# A minibinder against an Actinomycetes cupin domain protein

The binder covered a surface where two helical stretches of the target met several loops. The helices offered aliphatic side chains bordered by charged ones, while the loops presented prolines, basic residues and exposed backbone. The target was a cupin type-1 domain-containing protein from Actinomycetes, and the sequence used may represent just one of its domains.

Target sequence: MTFISDVTDGFTLGPGEGRPIGHQVNLKVGQEHTPNLLAVECEFAPGFDVGAHSHSTHEEIFYVLEGEVEFFAFQPKVITSEPGSWTQWESKTGQKVTRATPGTVLYVPKGTPHGFRNPGDVKMRFLLVGTPAGHENYQQEIADLLASPPKDEEDLRRAVEEIRRRNHTEQLTPAVRAPSDM

Starting binder, 66 residues: MKKSPFDSPEYREEYKRAKEQYDKYAGGGLSEESLKTVFNIILEVDPDLSPDQVVKILVAMAERRK

In the starting model, the binder's second helix laid Ile41, Ile42 and Val45 across target Ile142, Leu146, Leu156 and Val160. Its third helix followed the target loop from Ser148 to Asp152, and its first helix reached target Arg177 through Glu14.

All structures here were predicted, and every binding outcome was computed from their interfaces rather than measured. Each variant was made from, and compared with, the parent sequence, meaning the best design up to that point.

## Arg64Lys

Computed binding went up with Arg64Lys, in the binder's third helix. Arginine had hydrogen bonded to target Ser148 and the backbone of Pro149 while resting against Lys151. Lysine kept these interactions, added a hydrogen bond to the Ser148 backbone and lay against Pro149 and Pro150.

Its compact amine may have fitted among the loop's carbonyls more easily than a broad guanidinium group. Although binder Pro47 lost a backbone hydrogen bond to target Arg177, the variant became the parent sequence.

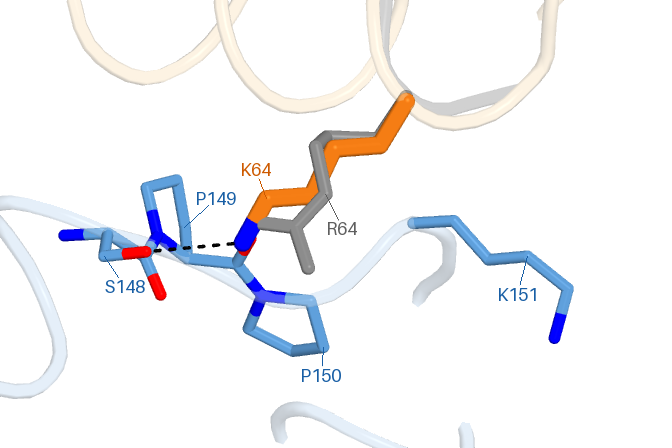
Arg64Lys beside target Ser148, Pro149, Pro150 and Lys151, with the old side chain in gray, the new one in orange and target residues in blue. The close-ups each come from a single predicted structure, whose polar contacts are dashed; the description keeps to bonds found in a majority of the models.

## Ile42Tyr

The Ile42Tyr variant was expected to be a much weaker binder. From the second helix, isoleucine had only grazed target Leu146 and Leu156. With tyrosine, the binder could not be placed reliably, so there were no new contacts to interpret. A large ring with a polar tip may have been hard to accommodate beside these leucines. Ile42 stayed.

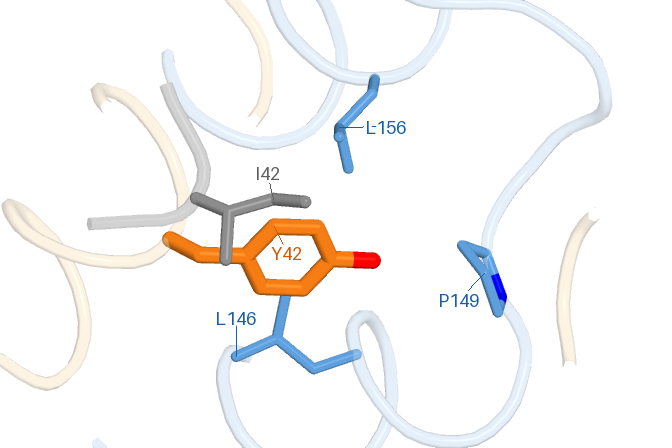
Ile42Tyr with target Leu146, Pro149 and Leu156.

## Glu14Ser

Glu14Ser, in the first helix, came out behind in the prediction. Glutamate had lain against target Arg177 and formed a salt bridge with it, whereas serine touched target Met182 instead. A short, neutral side chain cannot supply that charge pairing, which probably explained the loss. The parent sequence kept Glu14.

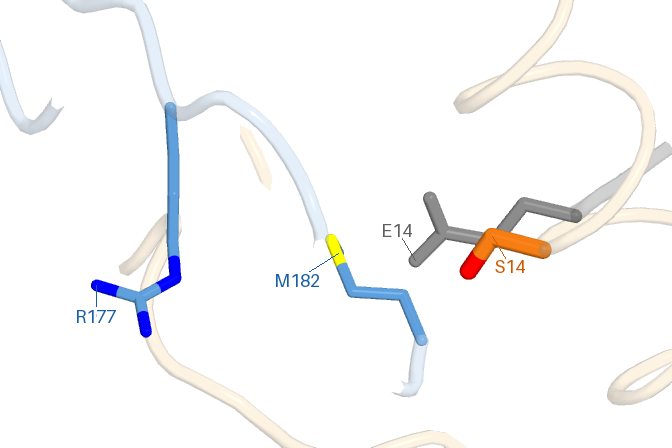
Glu14Ser with target Arg177 and Met182.

## Arg65Trp

Near the end of the third helix, Arg65Trp underperformed in silico and was dropped. Arginine had rested along target Lys151, which tryptophan only brushed. Binder Lys64 also lost contact with target Pro150, although binder Pro5 gained one with target Pro83. A flexible chain may have followed this loop better than a rigid indole could.

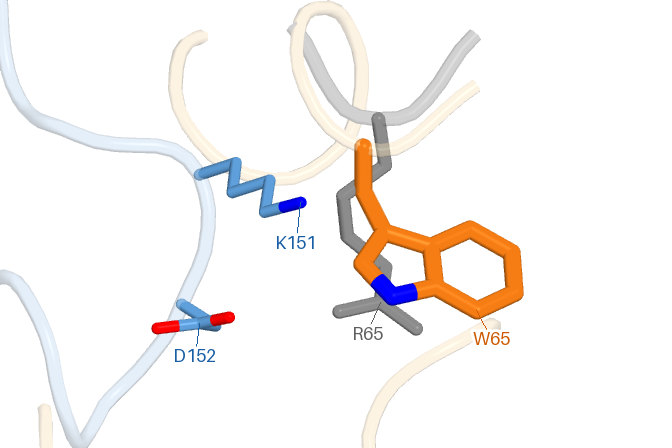
Arg65Trp near target Lys151 and Asp152.

## Pro47Gly

Pro47Gly lowered computed binding. Proline, in the loop after the second helix, had sat against target Phe48 and Arg177. Glycine made a backbone hydrogen bond to Arg177 but gave up that packing, and binder Lys64 lost its bond to the target Ser148 backbone. Removing the ring plausibly cost both nonpolar surface and loop rigidity. Proline was retained.

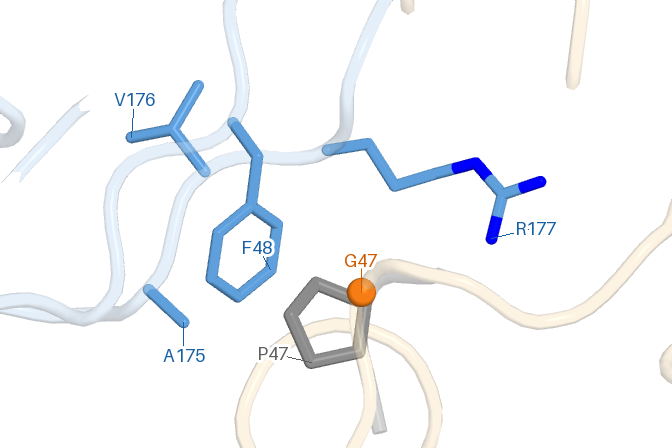
Pro47Gly with target Phe48, Ala175, Val176 and Arg177.

## Leu43Glu

The second-helix mutation Leu43Glu was expected to hurt, and it was not kept. Leucine had leaned on target Arg177. Glutamate preserved the contact and added a hydrogen bond to that residue's backbone, so the contacts alone did not explain the result. One possibility was that stripping water from a carboxylate, with no salt bridge in return, cost more than the bond provided.

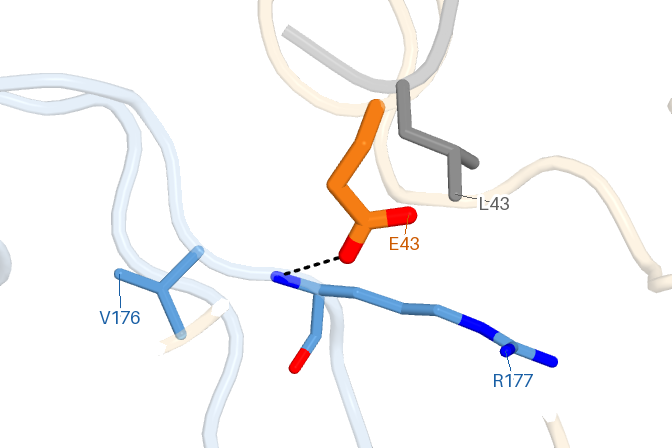
Leu43Glu beside target Val176 and Arg177.

## Lys3Tyr/Thr37Lys/Asp48Ser/Pro51Tyr

Together, Lys3Tyr/Thr37Lys/Asp48Ser/Pro51Tyr came out ahead in the prediction. In the binder's N-terminal loop, Tyr3 reached target Pro83, where lysine had made no lasting contact. Aromatic rings often pair well with proline. Lys37, in the second helix, touched target Glu153 as threonine had. Loop residue Ser48 stayed against target Gln24 without aspartate's hydrogen bond, and position 51 in the third helix had no consistent target partner before or after.

Elsewhere, target Glu153 gained contact with binder Ile41 and lost a hydrogen bond with binder Ser34, while binder Arg65 bonded to the target Lys151 backbone. No single mutation could be credited, and all four entered the parent sequence.

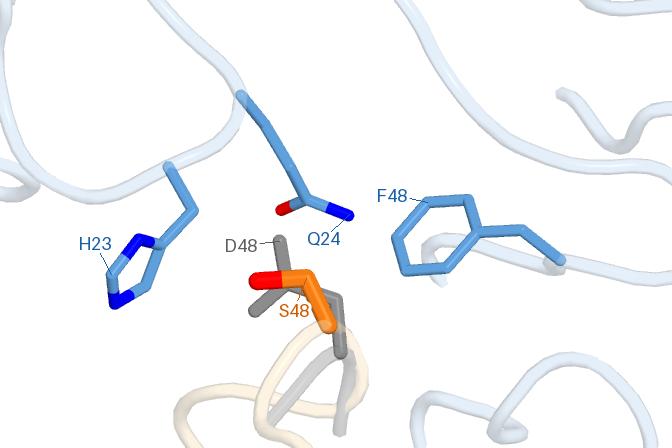
Asp48Ser with target His23, Gln24 and Phe48.

## Lys64Tyr

With Lys64Tyr, computed binding fell sharply. Lysine had hydrogen bonded to target Ser148 and Pro149 and run alongside Pro150 and Lys151, but the tyrosine variant gave no trustworthy arrangement of the complex. Both arginine and lysine had been accommodated here, suggesting that the loop suited a flexible, positively charged hydrogen bond donor. Lys64 remained.

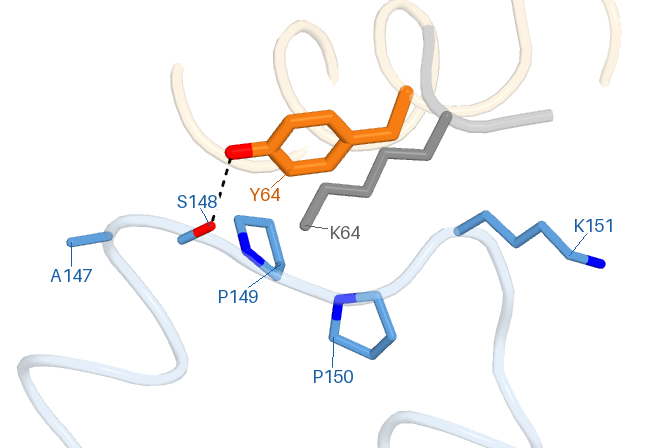
Lys64Tyr beside the target stretch from Ala147 to Lys151.

## Ser48Ala

Ser48Ala left computed binding essentially unchanged. Alanine touched target Gln24 just as serine had, so the hydroxyl appeared to contribute little at this loop position. The parent sequence continued with serine.

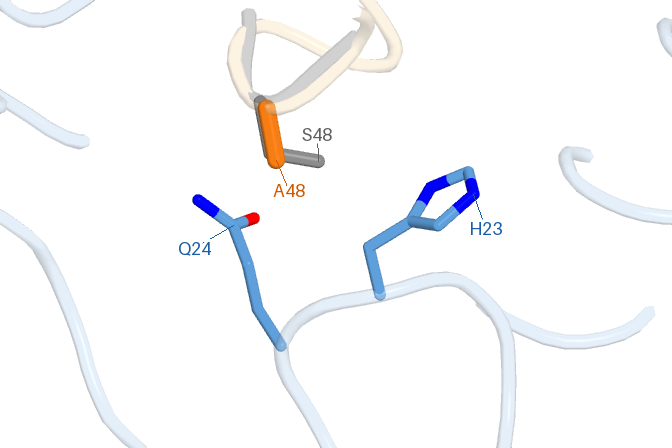
Ser48Ala next to target His23 and Gln24.

## Val38Tyr/Ile41Arg/Glu44Tyr/Val45Glu

The second-helix variant Val38Tyr/Ile41Arg/Glu44Tyr/Val45Glu underperformed badly in silico. In the parent sequence, Val38 had met target Glu153, Ile41 had covered target Glu153, Leu156 and Arg157, and Val45 had nestled against target Ile142 and Val160. Glu44 had only skimmed target Arg164 and Ala175.

The variant's position on the target was uncertain. Placing charges at 41 and 45, opposite aliphatic side chains, was a plausible cause, but their effects could not be separated from those of the two tyrosines. None was carried forward.

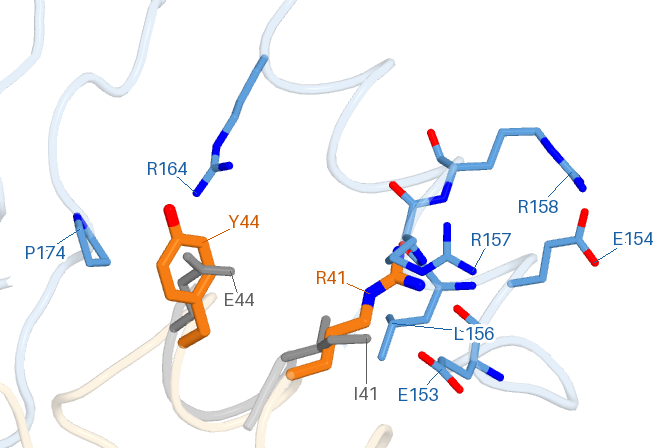
Glu44Tyr and Ile41Arg, with the variant laid onto the earlier design's pose, among target residues including Glu153, Leu156, Arg157, Arg164 and Pro174.

## Met61Arg

Met61Arg finished far behind the parent sequence in the prediction. From the third helix, methionine had spanned target Pro149, Lys151, Asp152 and Leu156. Arginine held only Pro149, adding a hydrogen bond to its backbone. Binder Ala60 lost contact with that proline and binder Lys64 lost its bonds to target Ser148, although binder Tyr11 picked up target Pro179.

The site seemed to favor a pliable nonpolar chain, with a charged group unsettling the neighboring contacts as well. Met61 was kept.

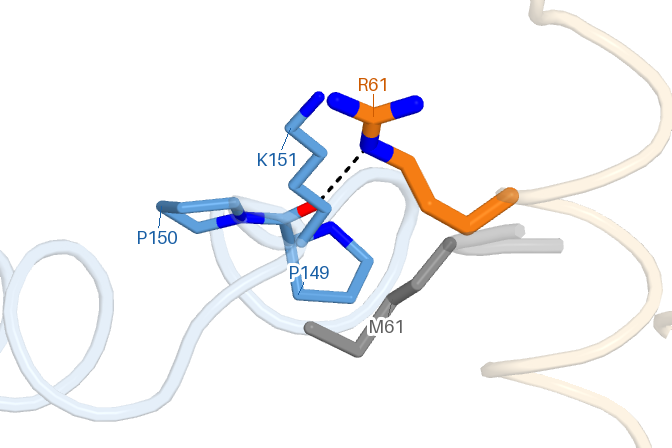
Met61Arg with target Pro149, Pro150 and Lys151, the old binder laid onto the new pose.

## Glu10Leu/Phe39Glu/Met61Lys/Lys64Leu

A much weaker binder was expected from Glu10Leu/Phe39Glu/Met61Lys/Lys64Leu, which was set aside. Binder loop residue Glu10 had made glancing contact with target Pro179, and Phe39 in the second helix had no regular target partner. Binder Met61 and Lys64, by contrast, had both gripped the target loop around Pro149.

No dependable model of the complex emerged. Changing both loop contacts may have been responsible, or replacing Phe39 with a charge may have disturbed the binder's own fold. This variant could not distinguish those possibilities.

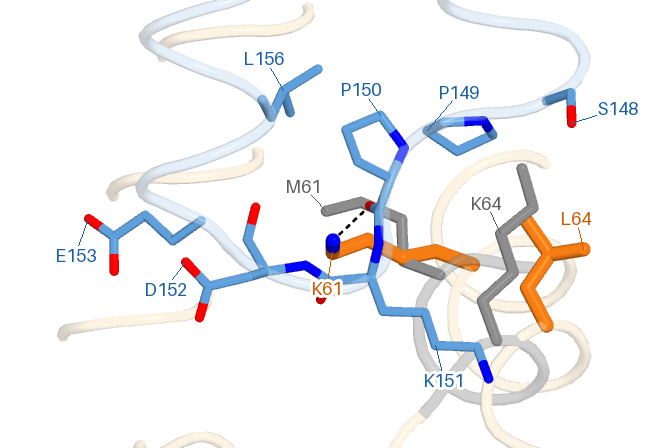
Met61Lys and Lys64Leu with target Ser148 through Glu153 and Leu156.

## Ile42Tyr in the updated parent sequence

Applied to the updated parent sequence, Ile42Tyr sent computed binding steeply down. Isoleucine had been resting on target Leu146, and tyrosine again left the binding geometry unresolved. The same result in two backgrounds supported the idea that this position had little room for a bulky ring. Isoleucine stayed in place.

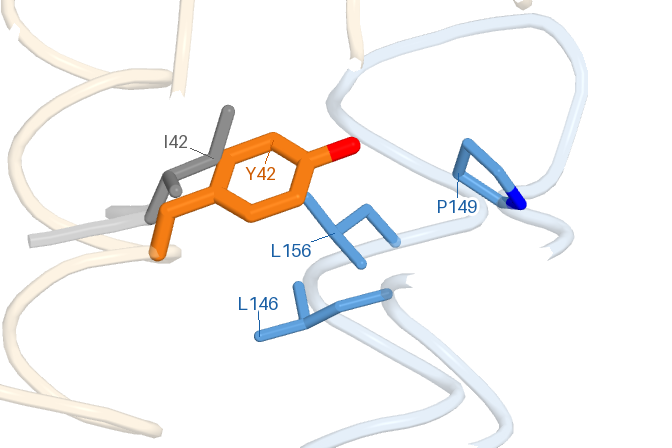
Ile42Tyr alongside target Leu146, Pro149 and Leu156.

## Glu44Ile

Glu44Ile, in the second helix, was expected to hurt considerably and was discarded. Glutamate had lightly touched target Arg164 and Ala175, and isoleucine kept only a faint contact with Arg164. Binder Pro47 regained its backbone bond to target Arg177. Farther away, binder Met61 lost target Lys151, and binder Lys64 lost both target Pro150 and its bond to the Ser148 backbone.

The sparse local contacts did not account for so large a drop, though removing a negative charge near Arg164 may have contributed.

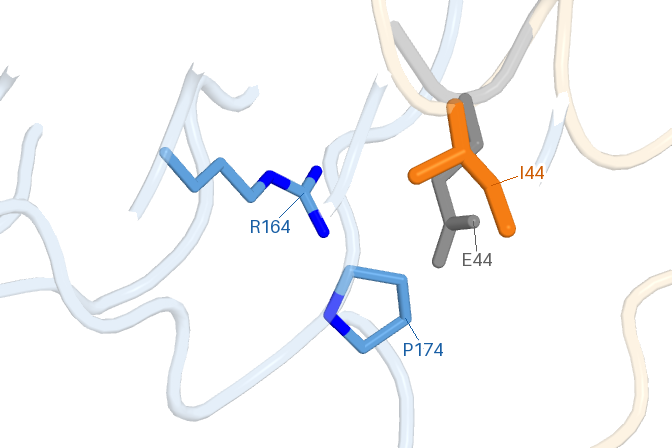
Glu44Ile near target Arg164 and Pro174.

## Pro47Tyr

In silico, Pro47Tyr underperformed the parent sequence. Proline had contacted target Phe48, Ala175 and Arg177. Tyrosine kept the first two but traded packing against Arg177 for a backbone hydrogen bond. Binder Ile41 also lost target Glu153, and binder Arg65 lost its bond to the target Lys151 backbone.

Since both glycine and tyrosine fell behind, proline's shape and backbone constraint probably mattered more than size. Pro47 was left as it was.

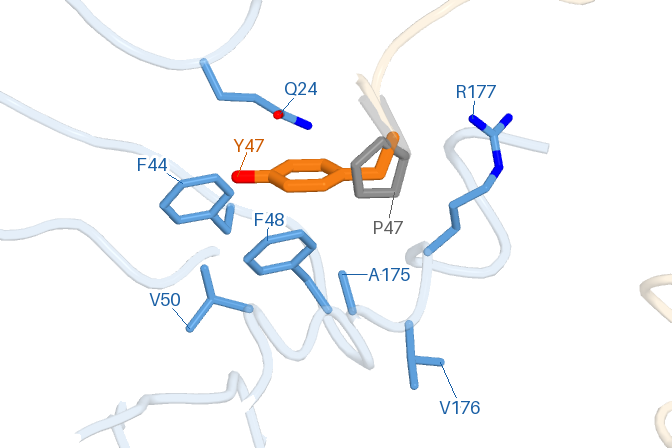
Pro47Tyr among target residues including Gln24, Phe48, Ala175 and Arg177.

## Ile57Asn

The prediction put Ile57Asn far behind. In the third helix, isoleucine had bridged target Leu146 and Pro149. Asparagine instead hydrogen bonded to the Leu146 backbone and touched Ala147.

The surrounding contacts shifted too. Binder Lys37 formed a salt bridge with target Glu153, and binder Ile42 and Asp46 met target Pro149 and Leu146, respectively. Meanwhile, binder Ala60 lost target Pro149, and binder Met61 lost target Asp152 and Leu156. The new interactions apparently could not replace the original hydrophobic fit, and Ile57 was retained.

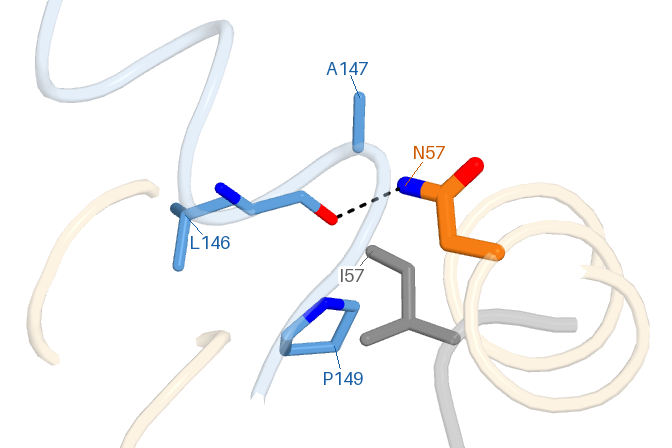
Ile57Asn with target Leu146, Ala147 and Pro149.

## Glu44Asp

Glu44Asp outperformed the parent sequence in silico and was adopted. Where glutamate had hardly engaged target Arg164 and Ala175, aspartate formed a salt bridge with Arg164, hydrogen bonded to the Ala175 backbone and sat against Pro174. Binder Tyr3 also reached target Val176, and binder Glu10 and Tyr11 settled against target Pro179, while binder Lys64 lost its bond to the target Ser148 backbone.

Taken with Glu44Ile, this suggested that the site favored a negative charge, and that a chain shorter by one methylene positioned it better.

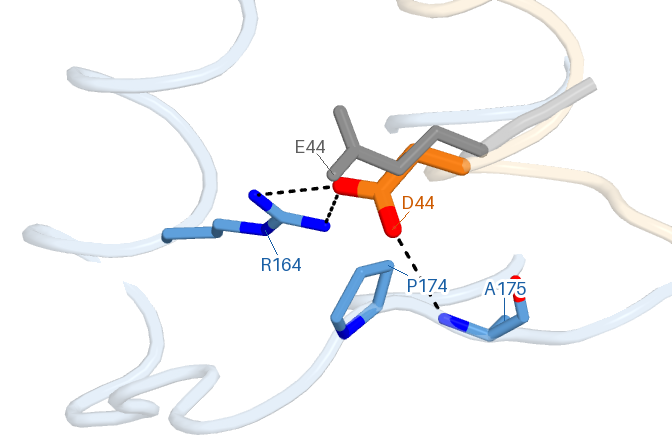
Glu44Asp with target Arg164, Pro174 and Ala175.

## Lys3Tyr/Thr37Lys/Glu44Asp/Asp48Ser/Pro51Tyr/Arg64Lys

The best design overall carried these six mutations. It was expected to be a much stronger binder than the starting design, and its interface was modelled with confidence.

Final binder: MKYSPFDSPEYREEYKRAKEQYDKYAGGGLSEESLKKVFNIILDVDPSLSYDQVVKILVAMAEKRK

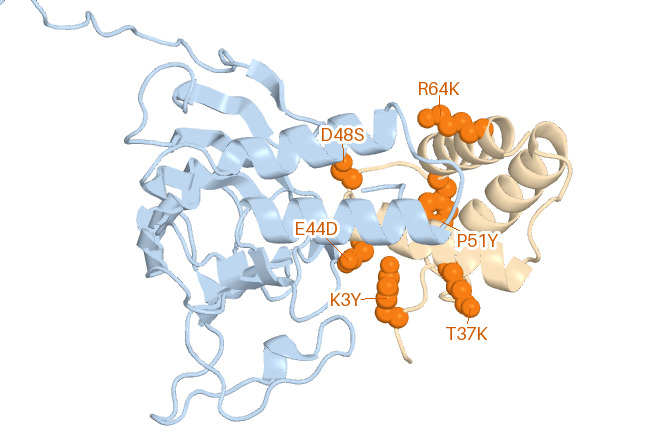
The whole final complex, with the target in pale blue, the binder in pale orange and side chains that differ from the start as orange spheres.

## What the target favored in a binder

The predictions favored a nonpolar center, with binder Ile41, Ile42, Val45, Ile57 and Met61 covering target Ile142, Leu146, Pro149, Leu156 and Val160. Positions 42, 57 and 61 were tested individually, while 41 and 45 were changed only as part of a group.

Around that center, they favored charges of suitable reach: lysine at 64 for the target's Ser148 loop, aspartate at 44 for target Arg164, and glutamate at 14 for target Arg177. Proline was preferred at 47, beside target Phe48, and arginine over tryptophan at 65. Binder position 48 accepted serine or alanine about equally.

The changes to avoid, according to the predictions, were bulky aromatics at 42, 47, 64 and 65, polar or charged replacements at 43, 57 and 61, and loss of the acid at 14 or 44. New hydrogen bonds to the target backbone did not improve computed binding when they came at the expense of a well-fitted nonpolar side chain.